Interviewer: The target is bacterial holo-[acyl-carrier-protein] synthase: MSAGLGIDLVRIERIRRVLDDHPERFRSRVFTPTECRDAADRGAGEVASLAARFAAKEAALKALGTGRGSGIGWKDVEVQRTGSGAPILLLHGAAADRARMLGLSNWRVSLTHDRETAGAVVVANSTGGPA

The starting antibody Fv, numbered sequentially along each chain, is: VH: QVQLVQSGAEVKKPGSSVKVSCKASGYTSTNYLINWVRQAPGQGLEYLGIILLDLGVANYNEKFKGRVTITADKSTSTAYMELSSLRSEDTAVYYCARLQFFFGADGSVLKVWGQGTMVTVSS VL: DVVMTQSPLSLPVTLGQPASISCRSSQSLSPDFRKVDLYWFQQRPGQSPRRLIYQASNRASGVPDRFSGSGSGTDFTLKISRVEAEDVGVYYCMQDLTLPKTFGQGTKLEIK

This is the structural model for those sequences.
Amino acid sequence: MSAGLGIDLVRIERIRRVLDDHPERFRSRVFTPTECRDAADRGAGEVASLAARFAAKEAALKALGTGRGSGIGWKDVEVQRTGSGAPILLLHGAAADRARMLGLSNWRVSLTHDRETAGAVVVANSTGGPA
Amino acid sequence: QVQLVQSGAEVKKPGSSVKVSCKASGYTSTNYLINWVRQAPGQGLEYLGIILLDLGVANYNEKFKGRVTITADKSTSTAYMELSSLRSEDTAVYYCARLQFFFGADGSVLKVWGQGTMVTVSS
Amino acid sequence: DVVMTQSPLSLPVTLGQPASISCRSSQSLSPDFRKVDLYWFQQRPGQSPRRLIYQASNRASGVPDRFSGSGSGTDFTLKISRVEAEDVGVYYCMQDLTLPKTFGQGTKLEIK
């Protein structure tokens, strides 16, 4: 049985250039209002925070075995924070439907970055889906 | 510097199973993934699956689901790939390759490869 | 699965001349805002594959500057500006947009 597993890394400078070229469009098309607010709260770390969340969305798409063209939108994968500040991954809409179809649950995410690179690992339990 | 060292060549009969090991050596940390890729003689590269070594969580190419089992022994930094119900078309060199998920590593996707393990399936 | 198609599959080249290898994907590898998950590998005779190019255009560490990658969307190219004897081998493109990772068929480069 395959677990849900995805990893993605993105250069922070790539995200900075996209933000410079499309400041409102990139934010509004890719991130939820909560994600934008959480990243903005990081001040100087905003771009790295957005890059890490972008990597999480990509990692989740890999774990779901699909590219974006599968009807899953960027906002169907959302990173929020718990009260303790730990990241959590929420799936909505088509992403949630795909996860259910694959028998994947208990989604977990880990985010990290350094000066140049942001990354995410996404893991989901298999419920022992069909043989 | 990390190296991936694989187990030695194997000759197997149709219908049997083979288990190939891939040991990370050198100054390795946890939190990396081992990919498995094979190459039939004179043919191209074909992806089998991936495992997150630290957690033992694996994902398989659907083409091989049911015949391929990928596992890990965290204490020895070793990943294993087992292929069951062997057929002659499974004759190939089997490679492991590392993806480091730790930061700064977008350039480390499949950067480190093992030496390959020849598996020959013949009567 | 994303299908990767290389051309040519056989590439005889005169030493010192340029070489060019094409790779086409069945889906775009560069939709809006996404990084380009296209990689190039070299496999010399009898050796494990070696990564040459990551994210379509970035040379891996230790790769000579005569190697370059370009392209976007569904069309990608690996170029060797001046082929040397050590460049003999098979070249593969690979996508990492979705799992499973998939490779092109390979292009065998030979000195004629």

All structures and binding effects here are computed predictions, not measurements.

What happens in the first trial, VL Asp32Lys with VL Asp96Glu?

Designer: Predicted affinity falls sharply. VL Asp32 and Asp96 originally form salt bridges with target Arg29 and Lys62, respectively. A lysine facing Arg29 may be repelled, but the variant cannot be placed reliably, and neither mutation is isolated.

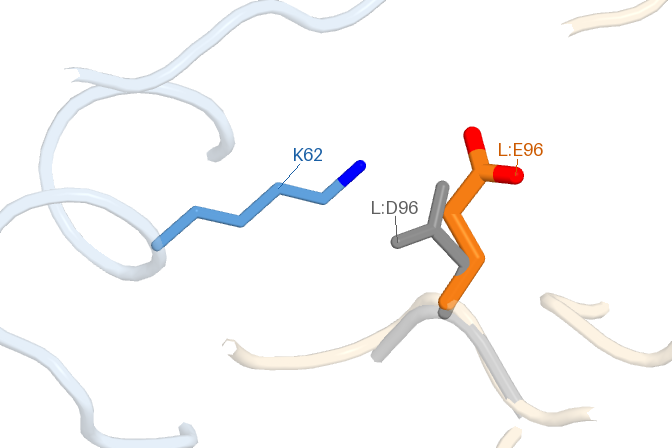
VL Asp96Glu near target Lys62, with the variant overlaid on the earlier pose, the old side chain gray, the new orange and the target blue. Throughout, dashed lines are the polar contacts of just the one model drawn; a bond that most other predictions lack is treated as absent in the text.

Interviewer: What about VL Pro31Phe?

Designer: It is predicted to improve binding and becomes the reference, the design that subsequent mutations build on. This CDR-L1 proline has no lasting target contact, whereas phenylalanine rests against target Arg68, plausibly because a flat ring suits arginine's long side chain. VL Phe33 also gains a backbone hydrogen bond to target Arg14.

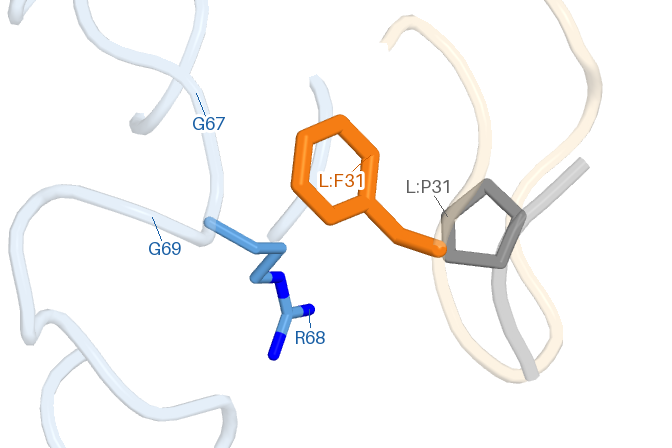
VL Pro31Phe with target Gly67, Arg68 and Gly69.

Interviewer: And VL Asn58Tyr with VL Leu97Phe?

Designer: Computed binding goes up, and both join the reference. In CDR-L2, tyrosine reaches target Arg11, where asparagine has no steady partner. In CDR-L3, phenylalanine keeps leucine's contact with target Gly67 and adds Arg68. Both put a ring against an arginine, so either could be responsible.

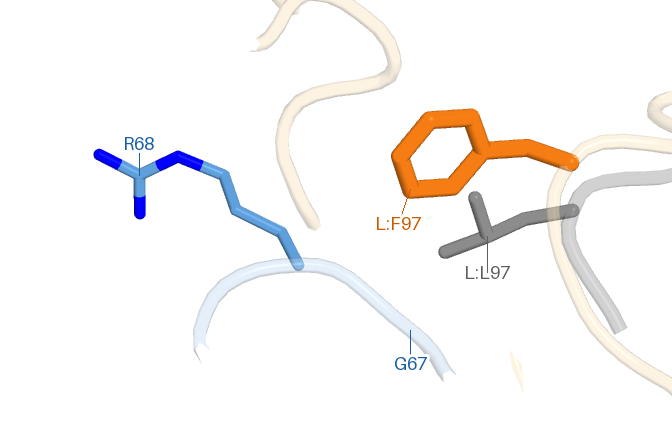
VL Leu97Phe with target Gly67 and Arg68.

Interviewer: How do VL Asp37Glu and VL Thr98Ile fare?

Designer: Predicted affinity is essentially unchanged, so the reference stays. Like aspartate, glutamate pairs with target Lys62 while sitting near the like charge of Asp8. Isoleucine trades threonine's hydrogen bond to the target Thr66 backbone for contact with Gly67. Gains and losses may cancel.

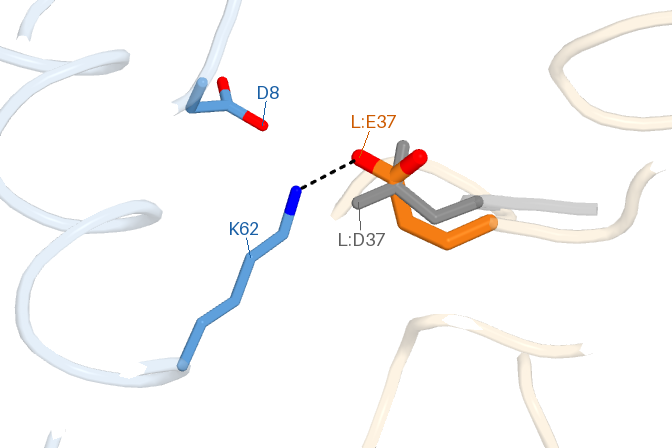
VL Asp37Glu with target Asp8 and Lys62.

Interviewer: What does VH Ala58Met do?

Designer: It comes out behind in the prediction. Either residue makes the same backbone hydrogen bond from CDR-H2 to target Ala3, so the longer side chain adds no contact. Elsewhere VH Phe101 gains packing while VH Leu33 loses target Leu5, leaving the cause unclear.

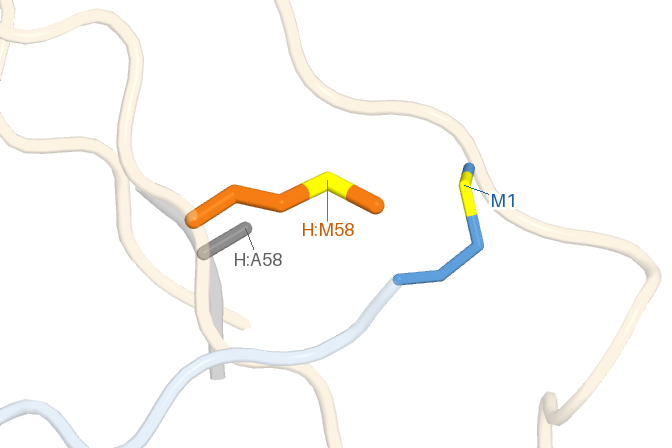
VH Ala58Met with target Met1.

Interviewer: And VH Gly107Asn with VL Ser30Asp?

Designer: Predicted affinity rises, and both enter the reference. The CDR-H3 asparagine only grazes target Leu9, where glycine has no stable contact, and aspartate loses serine's faint touch on target Arg68. VH Phe101 gains target Thr112, Gly119 and Ala120, but it does so with VH Ala58Met too, so the contacts don't readily explain the gain.

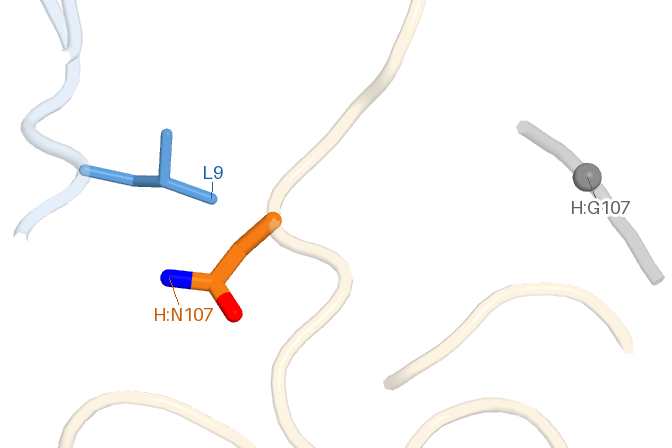
VH Gly107Asn near target Leu9, with the old binder overlaid on the new pose.

Interviewer: What comes of VH Asn59Tyr with VL Tyr58Val?

Designer: Computed binding goes down steeply. VH Asn59 gives up a hydrogen bond to the target Ala3 backbone for tyrosine packing against Leu5, while valine loses the ring's contact with target Arg11. Either loss could matter.

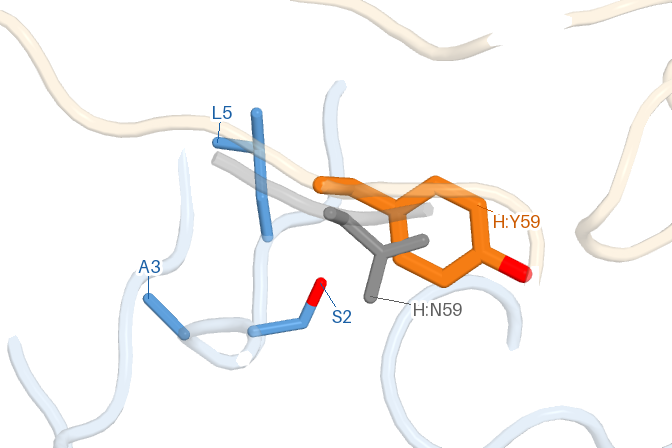
VH Asn59Tyr with target Ser2, Ala3 and Leu5.

Interviewer: What about VL Arg34Ala?

Designer: It is predicted to impair binding severely. This CDR-L1 arginine forms a salt bridge with target Glu58 and lies against Leu61 and Trp74. Alanine keeps Trp74 and makes a backbone hydrogen bond to target Arg14, but the bridge disappears and the pose shifts. Arginine's charge and reach probably anchor the loop.

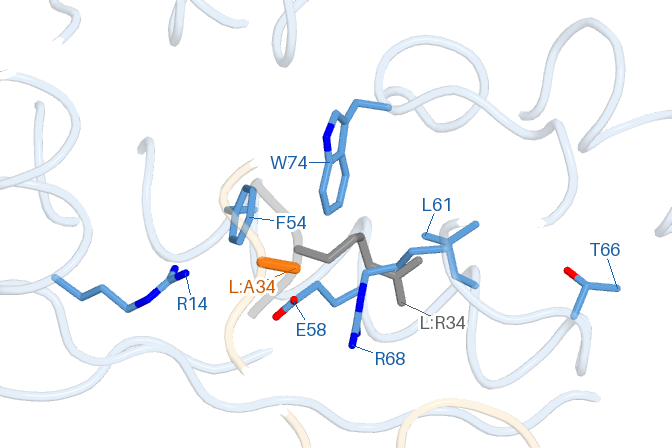
VL Arg34Ala with target residues including Glu58, Leu61 and Trp74.

Interviewer: How does VH Leu52Ile do?

Designer: It comes out far behind in the prediction. Both isomers contact target Leu5 from CDR-H2, although VH Leu33 moves from target Leu5 to Ile7. Branching nearer the backbone may disturb this hydrophobic cluster, but the contacts hardly account for so large a drop.

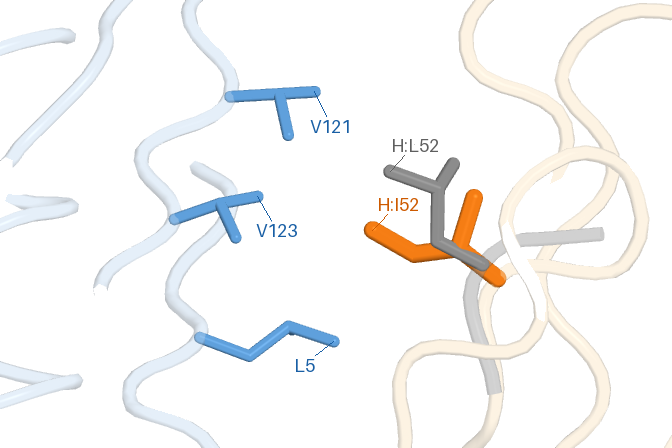
VH Leu52Ile with target Leu5, Val121 and Val123.

Interviewer: And VH Leu52Ile together with VH Ala105His?

Designer: Predicted affinity again falls a long way. Isoleucine still meets target Leu5, but VH Leu33 and Ile50 lose it. Histidine in CDR-H3 merely brushes target Asp114, as alanine does. The previous trial suggests that isoleucine is enough to cause the drop.

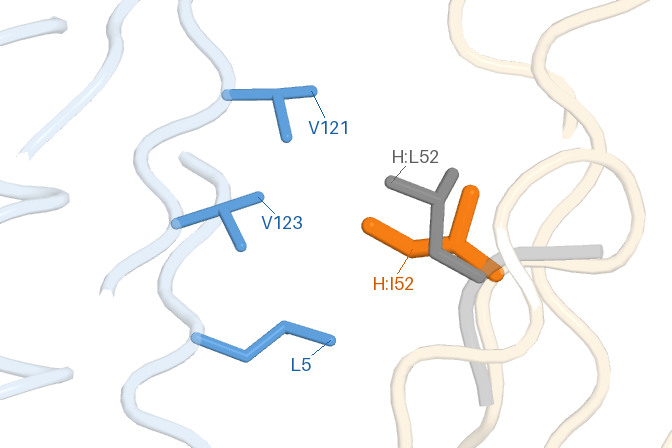
VH Leu52Ile beside target Leu5, Val121 and Val123.

Interviewer: What happens with VL Asp32Glu and VL Asp37Lys?

Designer: The pair is predicted to diminish binding greatly. Glutamate keeps the salt bridge to target Arg29 and adds Arg25, but loses a backbone hydrogen bond to target Trp74. Lysine pairs with target Asp8 at the cost of aspartate's bridge to Lys62. A positive charge near Lys62 may be unwelcome, though the two effects can't be separated.

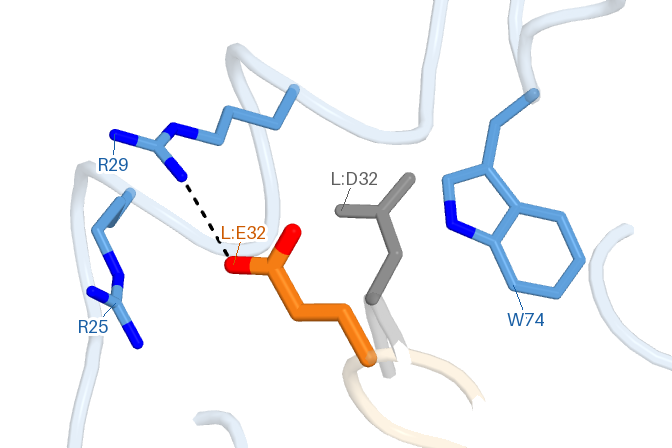
VL Asp32Glu with target Arg25, Arg29 and Trp74.

Interviewer: And VH Val57Ile with VL Arg34Ser?

Designer: Computed binding goes down. Isoleucine touches target Val123 just as valine does. Serine replaces the salt bridge to target Glu58 with a hydrogen bond and no longer reaches Leu61. Given the alanine result, losing arginine is the likelier cause.

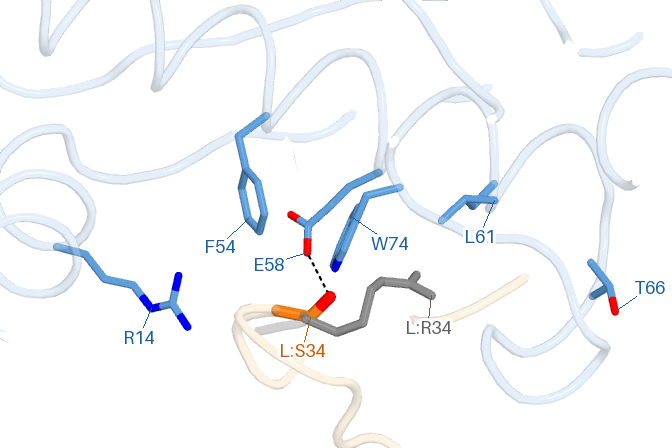
VL Arg34Ser with target residues including Arg14, Glu58 and Trp74.

Interviewer: What about VH Phe101Leu with VH Asp106Gly?

Designer: The prediction is about level, and the reference stays. Phenylalanine spans target Ile7, Leu9, Thr112 and Gly119 through Val121, while leucine keeps only Leu9. Glycine gives up aspartate's marginal contacts with target Leu9 and Thr117. Neighbours in CDR-H3 may compensate, as VH Gln100 picks up target Ile7 and VH Phe103 picks up Leu9.

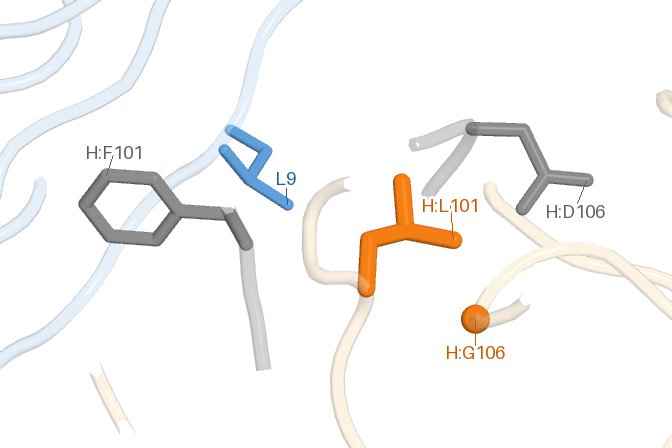
VH Phe101Leu and Asp106Gly near target Leu9, with the old binder overlaid on the new pose.

Interviewer: How do VH Phe103Pro and VL Arg34Ser fare?

Designer: Together they are predicted to impair binding. Phenylalanine and proline both only skim the target around Asp114. Serine again hydrogen-bonds to target Glu58, without arginine's salt bridge or its packing against Leu61 and Trp74. That fits a preference for arginine, though proline may contribute.

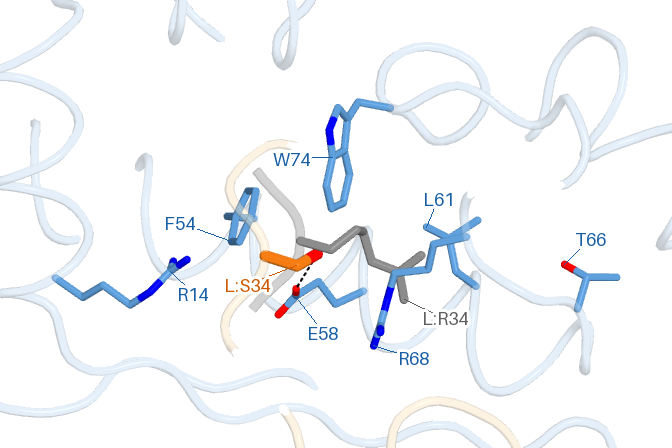
VL Arg34Ser with target residues including Glu58, Leu61 and Trp74.

Interviewer: And VH Leu55Glu with VL Asp32Glu?

Designer: Predicted affinity falls. VH Glu55 swaps leucine's slight contact with target Val123 for a salt bridge to target Arg108. VL Glu32 again bridges target Arg25 and Arg29 and loses the bond to Trp74. Added charge pairs may not repay the cost of shedding water or disturbing CDR-L1.

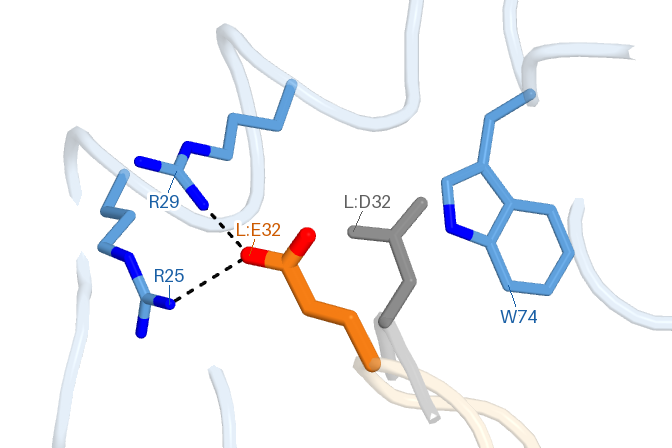
VL Asp32Glu beside target Arg25, Arg29 and Trp74.

Interviewer: What do VH Asn107Pro and VL Phe31Tyr do?

Designer: They come out behind in the prediction. Proline sits more firmly against target Leu9 than asparagine does, and tyrosine keeps target Arg68 while exchanging Gly67 for Gly69. CDR-H3 gains backbone hydrogen bonds, but VH Ile50 loses target Leu5 and VL Lys35 loses target Phe54. Those losses may outweigh the gains, and neither mutation can be singled out.

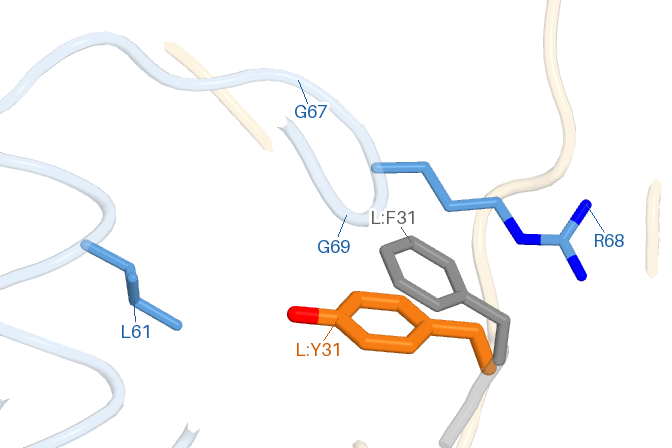
VL Phe31Tyr with target Leu61, Gly67, Arg68 and Gly69.

Interviewer: Which design is best overall?

Designer: The one carrying VH Gly107Asn and VL Ser30Asp, Pro31Phe, Asn58Tyr and Leu97Phe. It comes out far ahead of the start in the prediction, with a confidently modelled interface.

Its sequence is: VH: QVQLVQSGAEVKKPGSSVKVSCKASGYTSTNYLINWVRQAPGQGLEYLGIILLDLGVANYNEKFKGRVTITADKSTSTAYMELSSLRSEDTAVYYCARLQFFFGADNSVLKVWGQGTMVTVSS VL: DVVMTQSPLSLPVTLGQPASISCRSSQSLDFDFRKVDLYWFQQRPGQSPRRLIYQASYRASGVPDRFSGSGSGTDFTLKISRVEAEDVGVYYCMQDFTLPKTFGQGTKLEIK

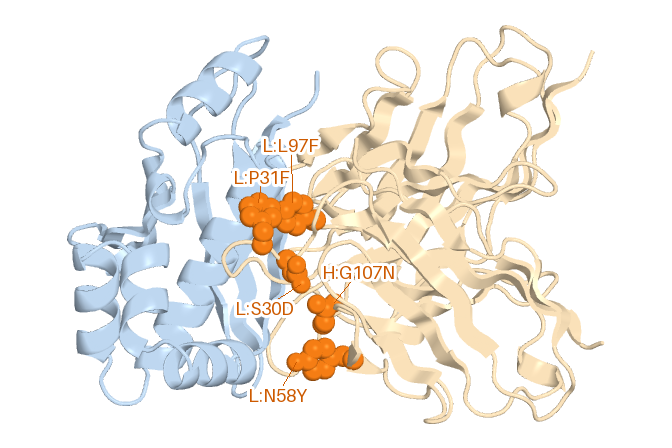
The whole final complex, with the target pale blue, the binder pale orange and side chains that differ from the start as orange spheres.

Interviewer: What does this target want from a binder?

Designer: The predictions favor aromatic rings against its arginines. The clearest case is VL Phe31 on target Arg68, while VL Tyr58 and Phe97 are supported only as a pair. CDR-L1 carries much of the modelled interface, with a long, positive VL Arg34 at target Glu58 and a short, acidic VL Asp32 at target Arg29. VL Phe33 nestles among target Val18, Phe26 and Val30, and VL Lys35 pairs with target Asp8, though no trial varies either. Acidic side chains at VL 37 and 96 meet target Lys62.

In VH, the predictions favor keeping Leu52 against target Leu5, and probably Asn59 for its hydrogen bond to the target Ala3 backbone. Packing around VH Phe101 appears more adaptable. They argue against shrinking VL Arg34, isoleucine at VH 52 and methionine at VH 58. Lysine at VL 32 or 37 and glutamate at VL 32 also look unfavorable, though each appears only alongside another mutation. An extra salt bridge or contact does not by itself guarantee higher predicted affinity.